The target is an antibiotic biosynthesis monooxygenase from Cyanobacteriota.

Target sequence: MTILTVIARIQAKPGMEKQMQQDLLDIVKPTRSEAGCITFDLLTDTNNPTIFMLYENWESQAALDAHFEQPYVKRVLAAYEVTLAEPIVANFLRKIEP

Starting nanobody (VHH) binder, numbered sequentially along the chain: QVQLQESGGGLVQPGGSLRLSCAASGSVDNIKSMGWYRQDPGKGRELVALIRSGGSTEYAGSVKGRFTISRDNAKNTVYLEMSSLKPEDTAVYYCNAIQKYNKFINWNFWGQGTQVTVSS

This is the structural model for those sequences.
Amino acid sequence: MTILTVIARIQAKPGMEKQMQQDLLDIVKPTRSEAGCITFDLLTDTNNPTIFMLYENWESQAALDAHFEQPYVKRVLAAYEVTLAEPIVANFLRKIEP
Amino acid sequence: QVQLQESGGGLVQPGGSLRLSCAASGSVDNIKSMGWYRQDPGKGRELVALIRSGGSTEYAGSVKGRFTISRDNAKNTVYLEMSSLKPEDTAVYYCNAIQKYNKFINWNFWGQGTQVTVSS
């Protein structure tokens, strides 16, 4: 079983920082309840208030694909039309253990 | 997701040539670009060469005229032909792929890196 680790950097348009934060925060608890979600953490950059990060771990690609079909996720995606400054670049990562 | 497998690195004398390969596998639809970055210890990764899905290319100034990137679409493989190699080209070379997921999200994938060493 290969755990999928994802880090996504999400930049809000200037002036949309609070709206972006609330949009993302609203999906944290529902996402953590999804089958196959191991980790779903919302982070803010301490130096740039427009930058948010999602740190995620998923049991499978199927679980991650199902996440993007959730109605609450689709609502955030629709909100990006007005809140998002630039397309998100999301990274698949592998945890390196000691 | 996309898996990237590099090959072709090694030790070569100054003035020599190497060919790096990067094979993409897995869910390889909608790849916008593939390319090569290199990294010295303690520094960030620098673009070396990039090829976009439409065929356009981009090169770092330091390698222009010496390196050529190409793509075999049937194999989902990109190549970096390196010639006239210099000690300054010594680095770990990483394959990169950018895959469009939707209007707002691109997936960014990296290979594990392959060492290129240019010394006598």

Every structure and binding outcome here is a computed prediction, not a measurement.

Round 1 makes two swaps in the binder's CDR3 loop, Lys103Arg and Asn106Gly. Lys103 forms a salt bridge with target Glu81, and the backbone of Asn106 hydrogen-bonds to the target strand at Ile88 and Ala90. The model suggests that the pair leaves affinity about where it was. Both interactions survive, probably because arginine keeps the charge and backbone pairing needs no side chain, and binder Tyr101 gains a hydrogen bond to target Asp65. The starting design remains the reference, the best design so far, which only an improvement replaces.

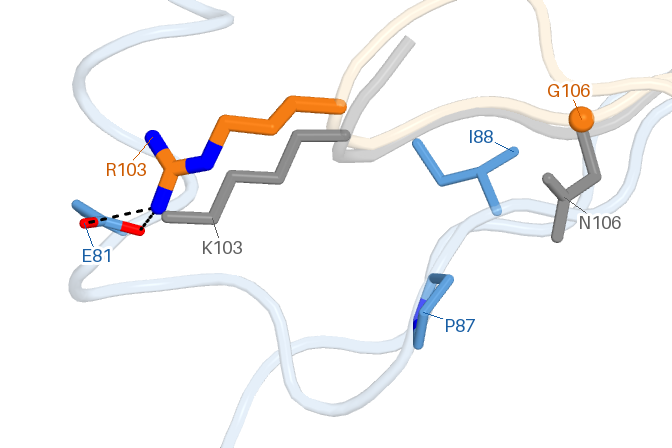
Lys103Arg and Asn106Gly, with old side chains in gray, new ones in orange, and target Glu81, Pro87 and Ile88 in blue. In every panel, a dashed line is a polar contact in that particular model; a bond that most other predictions lack is treated as absent in the text.

Round 2 combines Asn106Tyr with Trp107Phe. Asn106 pairs through its backbone, while Trp107 lies against target Val6, Leu64, Phe68, Ala90 and Phe92. Compared with the reference, these swaps produce tighter predicted binding, and both are carried forward. Tyr106 adds packing on target Pro87, and Phe107 keeps only Ala90 and Phe92. Elsewhere, binder Gln1 reaches target Leu4 and binder Tyr101 hydrogen-bonds to target Asp65. Covering the proline or fitting a smaller ring could each help, so neither swap gets sole credit.

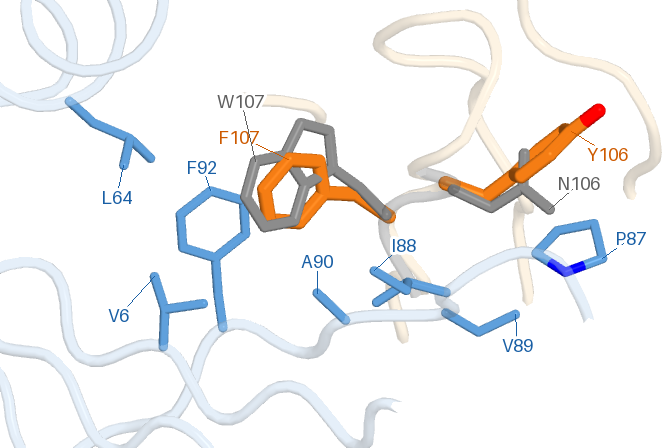
Asn106Tyr and Trp107Phe, with target Val6, Leu64, Pro87, Ala90 and Phe92.

Round 3 tries Asn102Asp, where the asparagine only grazes target Phe68 and Leu77. According to the prediction, this variant binds worse than the reference. Asp102 brushes Leu77 alone, and binder Phe104 loses its packing on that leucine, although binder Tyr106 picks up target Val89. The swap may disturb how the loop seats Phe104.

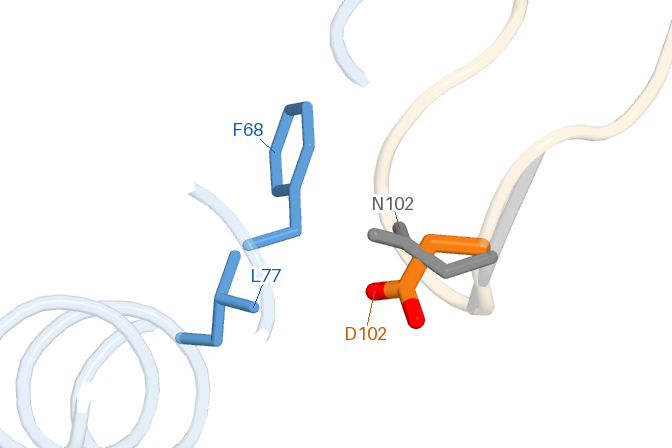
Asn102Asp beside target Phe68 and Leu77.

Round 4 pairs Tyr101Gly with Phe104Tyr. Tyr101 hydrogen-bonds to target Asp65 and rests on Phe68, while Phe104 sits in a pocket formed by target Leu77, Tyr80, Glu81 and Leu84. As far as predicted binding goes, the pair is detrimental. Tyr104 keeps the pocket contacts and adds a hydrogen bond to Glu81, but Gly101 makes no lasting contact. Losing the ring at 101, and loosening the loop with glycine, is the likelier cause.

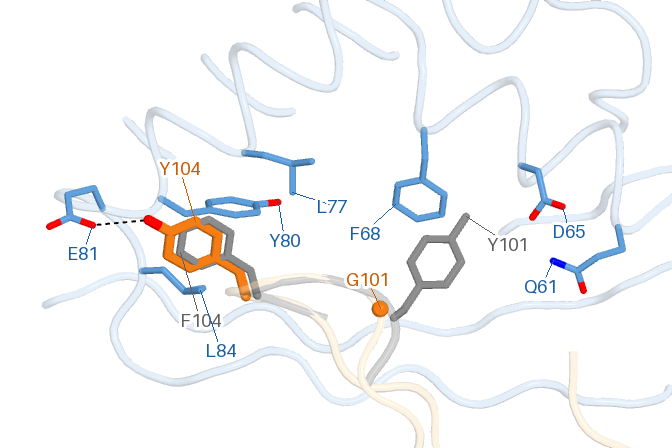
Tyr101Gly and Phe104Tyr, with target Asp65, Phe68, Tyr80 and Glu81.

Round 5 introduces Phe104Val and Phe107Leu. Phe104 fills its pocket, and Phe107 covers target Ala90 and Phe92. The modelled interface after these swaps is plausibly far less stable. Val104 touches target Tyr80 and Ile88 but misses the rest of the pocket, and Leu107 retains only Phe92. The salt bridge from binder Lys103 to target Glu81 also goes. Smaller aliphatic side chains seem to be poor substitutes for flat rings at one or both sites.

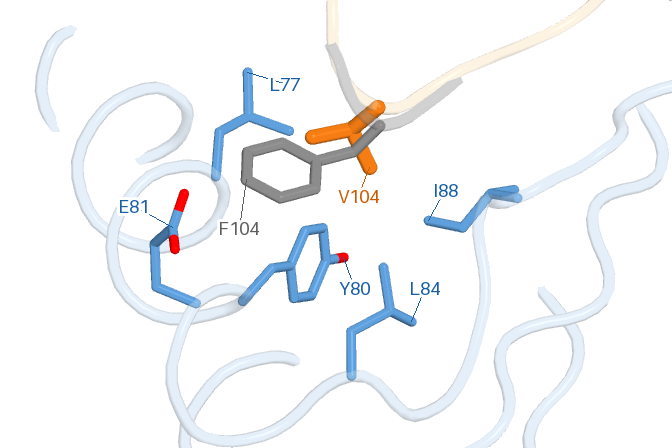
Phe104Val among target Leu77, Tyr80, Glu81, Leu84 and Ile88.

Round 6 makes Ile105Thr, replacing a side chain that leans on target Phe68 and Ile88. The model suggests that affinity stays roughly level, and the reference is unchanged. Thr105 only skims target Ile88 and Ala90, so the isoleucine's packing appears to contribute little. Threonine is also β-branched and may preserve the local backbone shape.

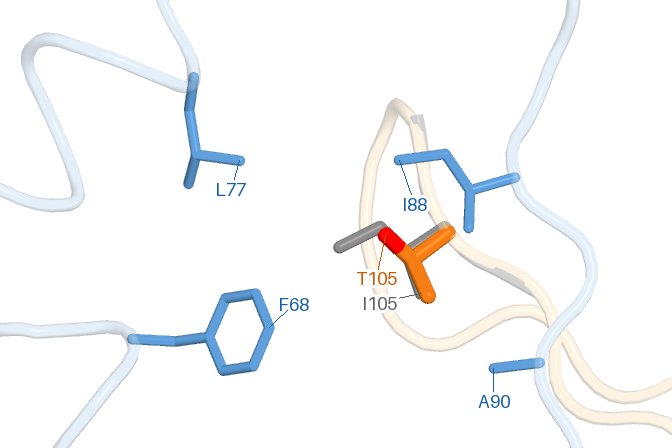
Ile105Thr near target Phe68, Leu77, Ile88 and Ala90.

Round 7 tests Asn102Ser, again at the residue lightly touching target Phe68 and Leu77. Set against the reference, it produces looser predicted binding. Ser102 has no stable contact, and binder Phe104 comes away from target Leu77, just as with aspartate. Since serine is uncharged, charge cannot explain both results. Asn102 more likely helps position its aromatic neighbour.

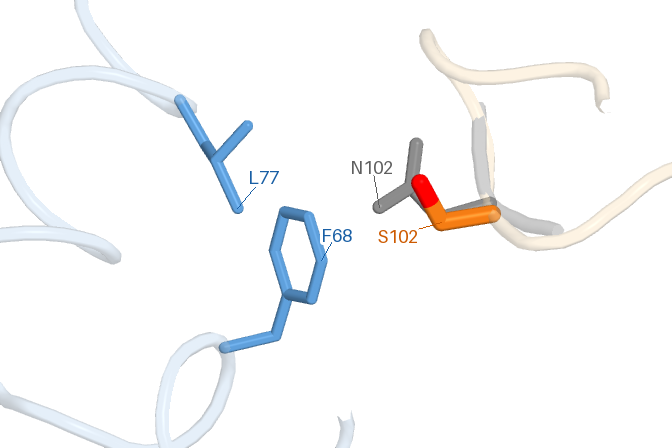
Asn102Ser with target Phe68 and Leu77.

Round 8 brings in Phe109Trp, where the phenylalanine rests against target Phe92. According to the prediction, this variant binds much like the reference, so it is not adopted. Trp109 meets the same partner, while binder Gln1 loses its own contact with Phe92. The larger ring apparently finds nothing extra to hold.

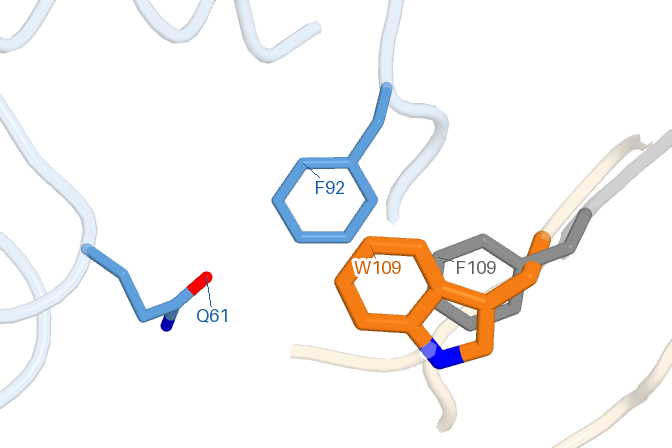
Phe109Trp alongside target Gln61 and Phe92.

Round 9 combines Phe107Met and Asn108Thr. Phe107 contacts target Ala90 and Phe92. Asn108 lies on target Val89, pairs with the Ala90 backbone and hydrogen-bonds to Asn91. For predicted binding, the combination is detrimental. Met107 loses Ala90, Thr108 sits against Asn91 without the hydrogen bond, and binder Gln1 leaves target Leu4 and Phe92. The missing ring, the missing polar bond or both could be responsible.

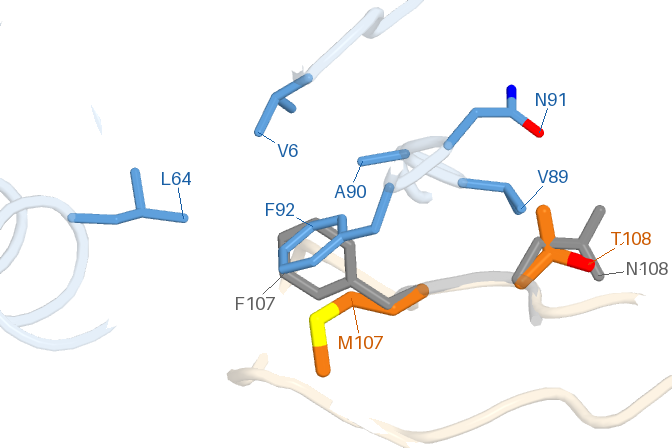
Phe107Met and Asn108Thr, with target Val89, Ala90, Asn91 and Phe92.

Round 10 applies Tyr101Trp and Ile105Val. Both old residues touch target Phe68, with Tyr101 also bonding to target Asp65 and Ile105 reaching target Ile88. The computed interface is plausibly less stable afterwards. Trp101 stays on Phe68 but lacks the Asp65 bond, and Val105 keeps only Ile88. Because round 6 tolerates reduced packing at 105, suspicion falls mainly on replacing the tyrosine and its hydroxyl.

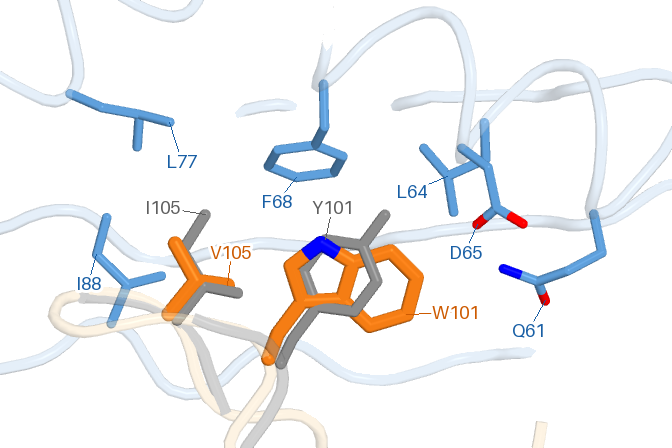
Tyr101Trp and Ile105Val, with target Asp65, Phe68 and Ile88.

Round 11 makes Tyr101Ala and Phe104Ser, replacing the ring beside target Asp65 and Phe68 and the ring in the pocket. The model suggests that this leaves affinity lower than before. Ala101 falls out of steady contact, and Ser104 keeps just target Tyr80 and a backbone bond to Ile88. Binder Ile105 and Phe107 gain target Leu77 and Phe68 respectively, which seemingly cannot replace the lost aromatic surface.

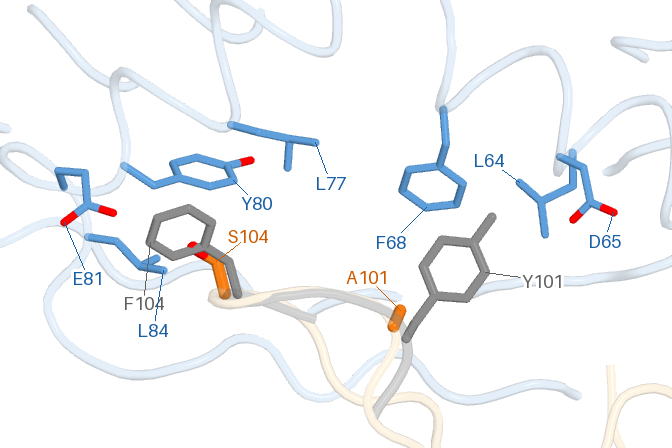
Tyr101Ala and Phe104Ser, with target Asp65, Phe68, Leu77 and Tyr80.

Round 12 changes the same residues with Tyr101Ile and Phe104Ile, again altering the partners of target Asp65, Phe68 and the pocket. Compared with the reference, the pair produces much looser predicted binding. Ile101 holds Phe68 without the Asp65 bond, and Ile104 touches target Leu77, Tyr80 and Ile88 but not Glu81 or Leu84. The contacts do not explain why this fares worse than alanine and serine, though β-branching may fit poorly at one of these sites.

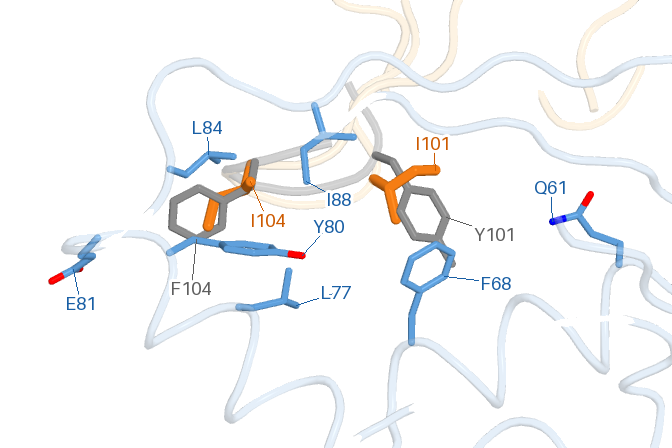
Tyr101Ile and Phe104Ile, with target Phe68, Leu77, Tyr80 and Ile88.

Round 13 takes Phe104Tyr alone, at the ring enclosed by target Leu77, Tyr80, Glu81 and Leu84. According to the prediction, the variant binds about as well as the reference, which stays in place. Tyr104 trades packing on Glu81 for a hydrogen bond to it and keeps the other contacts. The pocket appears to accept either ring, which points to Tyr101Gly as the cost in round 4.

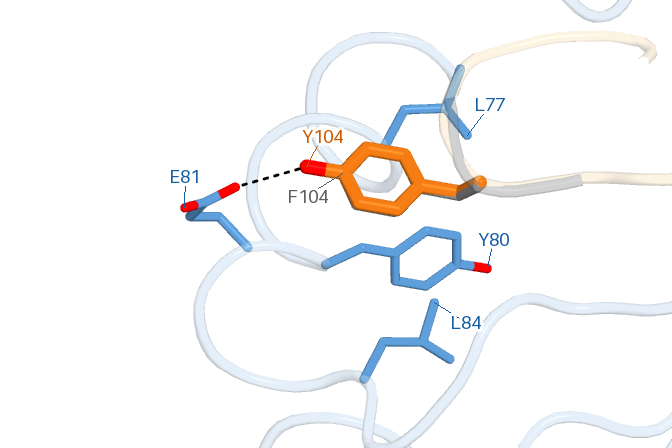
Phe104Tyr among target Leu77, Tyr80, Glu81 and Leu84.

Round 14 tries Tyr106Leu. The tyrosine lies over target Pro87 while its backbone pairs with Ile88 and Ala90. As far as predicted binding goes, the swap is beneficial, and this variant becomes the reference. Leu106 has the same partners, so the contacts do not account for the gain, but a ring seems unnecessary here.

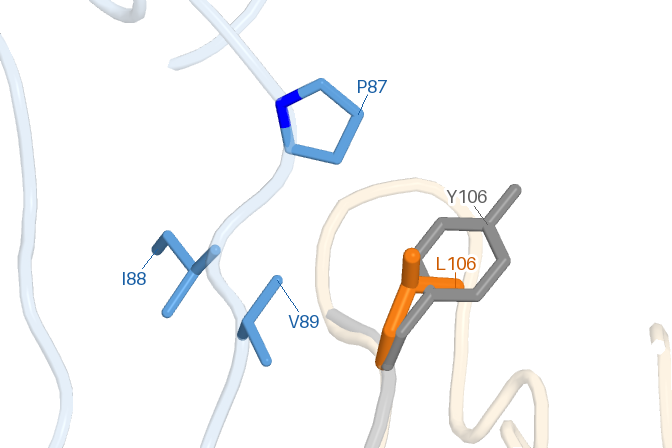
Tyr106Leu next to target Pro87, Ile88 and Val89.

Round 15 pairs Tyr101Arg with Phe107Trp. Tyr101 engages target Asp65 and Phe68, and Phe107 sits on target Ala90 and Phe92. The modelled interface is plausibly less stable after the change. Arg101 touches Phe68 but forms no salt bridge with Asp65, despite their opposite charges. Trp107 spreads over target Gln61, Leu64, Phe68 and Phe92 while leaving Ala90, and binder Gln1 loses its packing. The lost Asp65 bond and the bulkier ring may both contribute.

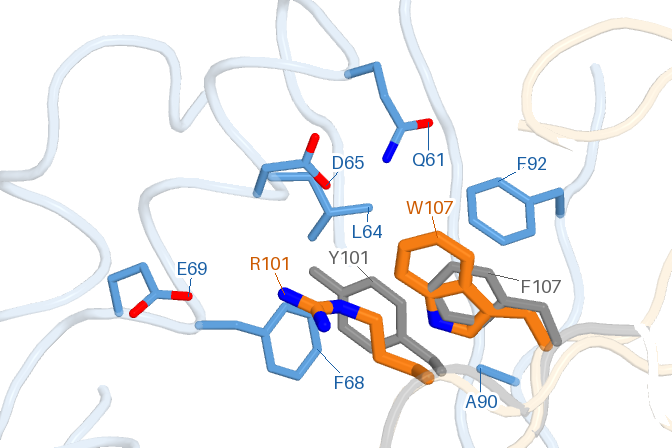
Tyr101Arg and Phe107Trp, with target Gln61, Leu64, Asp65, Phe68, Ala90 and Phe92.

Round 16 introduces Leu106Ser and Asn108Glu. Both old residues pair with the target strand, Leu106 also touching target Pro87, and Asn108 contacting target Val89 and Asn91. The model suggests that the swaps leave affinity higher than before, and both enter the reference. Ser106 gives up Pro87 but keeps its backbone bonds. Glu108 retains Val89, the Ala90 pairing and a hydrogen bond to Asn91, and trades packing on Asn91 for a further bond involving the backbone. Binder Phe107 now reaches target Val6. The segment may sit better along the strand, though neither swap is tested alone.

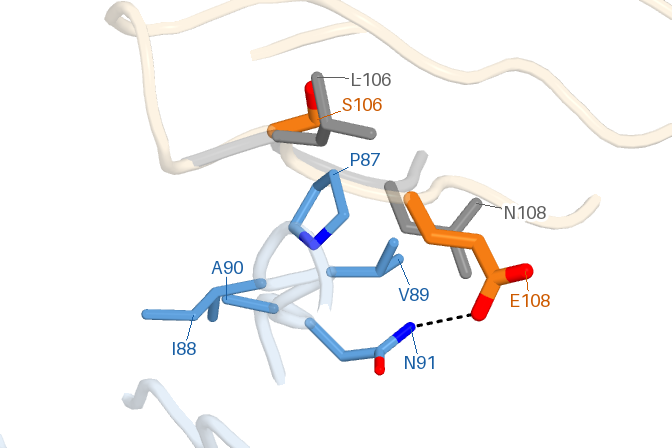
Leu106Ser and Asn108Glu along target Pro87, Ile88, Val89, Ala90 and Asn91.

Round 17 combines Phe104Leu and Ile105Pro. Phe104 occupies the pocket and pairs with the backbone of target Ile88, and Ile105 touches target Phe68 and Ile88. Relative to the reference, these swaps produce far looser predicted binding. The variant cannot be placed reliably on the target, so its contacts are unknown. Proline restricts the backbone and lacks an amide hydrogen, which could distort the pairing on either side.

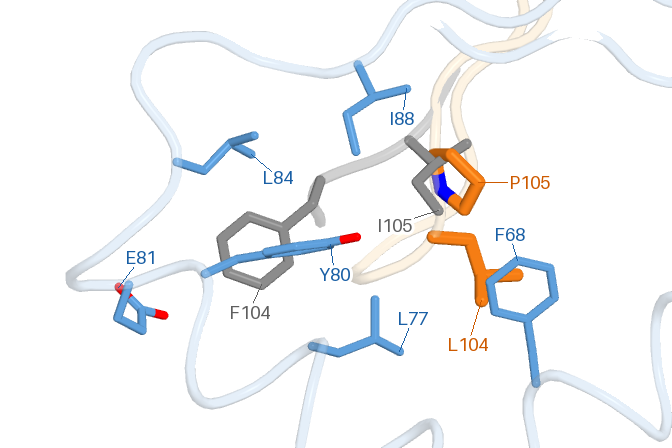
Phe104Leu and Ile105Pro overlaid on the earlier design's pose, with target Phe68, Leu77, Tyr80 and Ile88.

Round 18 makes Phe104Leu by itself, removing the ring that meets target Leu77, Tyr80, Glu81 and Leu84. According to the prediction, this variant binds worse than the reference. Leu104 keeps Leu77, Tyr80 and its backbone bond but falls short of Glu81 and Leu84, probably underfilling the pocket. The loss is milder than in round 17, suggesting that the proline does additional harm there.

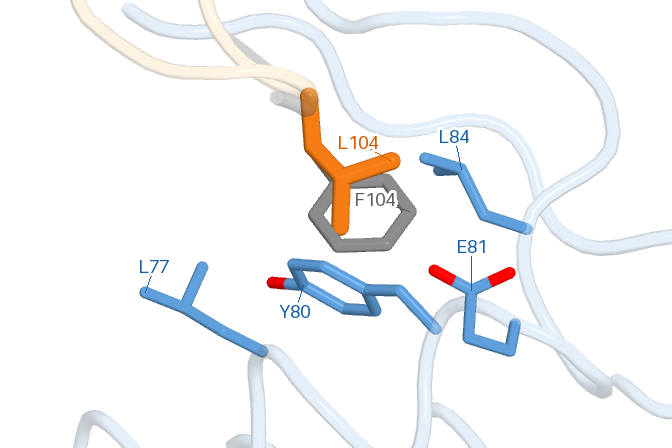
Phe104Leu among target Leu77, Tyr80, Glu81 and Leu84.

Round 19 applies Ser106Leu and Phe107His. Ser106 pairs with target Ile88 and Ala90, and Phe107 covers target Val6, Ala90 and Phe92. In terms of predicted binding, the pair is detrimental. Leu106 regains target Pro87, while His107 holds only Phe92. Leucine is well tolerated at 106 in round 14, so the likelier problem is a smaller, polar ring on a hydrophobic patch.

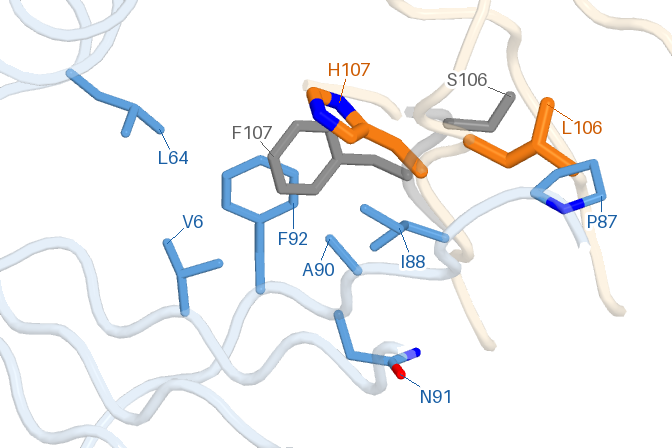
Ser106Leu and Phe107His, with target Val6, Pro87, Ala90 and Phe92.

The best design overall is the one from round 16, which differs from the start by Asn106Ser, Trp107Phe and Asn108Glu. It is predicted to bind far better than the starting nanobody, and its interface is modelled with confidence.

Final sequence: QVQLQESGGGLVQPGGSLRLSCAASGSVDNIKSMGWYRQDPGKGRELVALIRSGGSTEYAGSVKGRFTISRDNAKNTVYLEMSSLKPEDTAVYYCNAIQKYNKFISFEFWGQGTQVTVSS

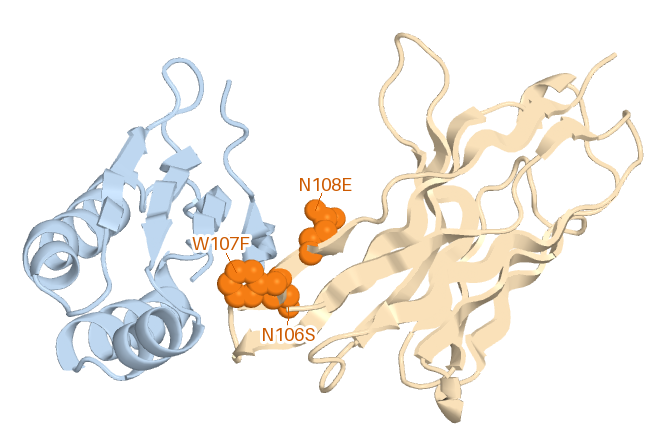
The final complex, with the target in pale blue, the binder in pale orange and side chains that differ from the start as orange spheres.

For this target, the predictions favor a CDR3 whose backbone at 104, 106 and 108 pairs with target Ile88 and Ala90, supported by aromatic side chains. They favor tyrosine at binder 101 for target Asp65 and Phe68, phenylalanine or tyrosine at 104 for the pocket around target Tyr80, and phenylalanine at 107 for target Val6, Ala90 and Phe92. Serine at 106 with glutamate at 108 is the preferred combination along the strand, and binder Asn102 is worth keeping despite its faint contacts.

There is more latitude at binder 103 (lysine or arginine facing target Glu81), 105 (isoleucine or threonine) and 109 (phenylalanine or tryptophan). The predictions argue against a non-aromatic residue at 104 and against aspartate or serine at 102. On the evidence of paired swaps, they also discourage replacing Tyr101, placing proline at 105, or using leucine, methionine or histidine at 107.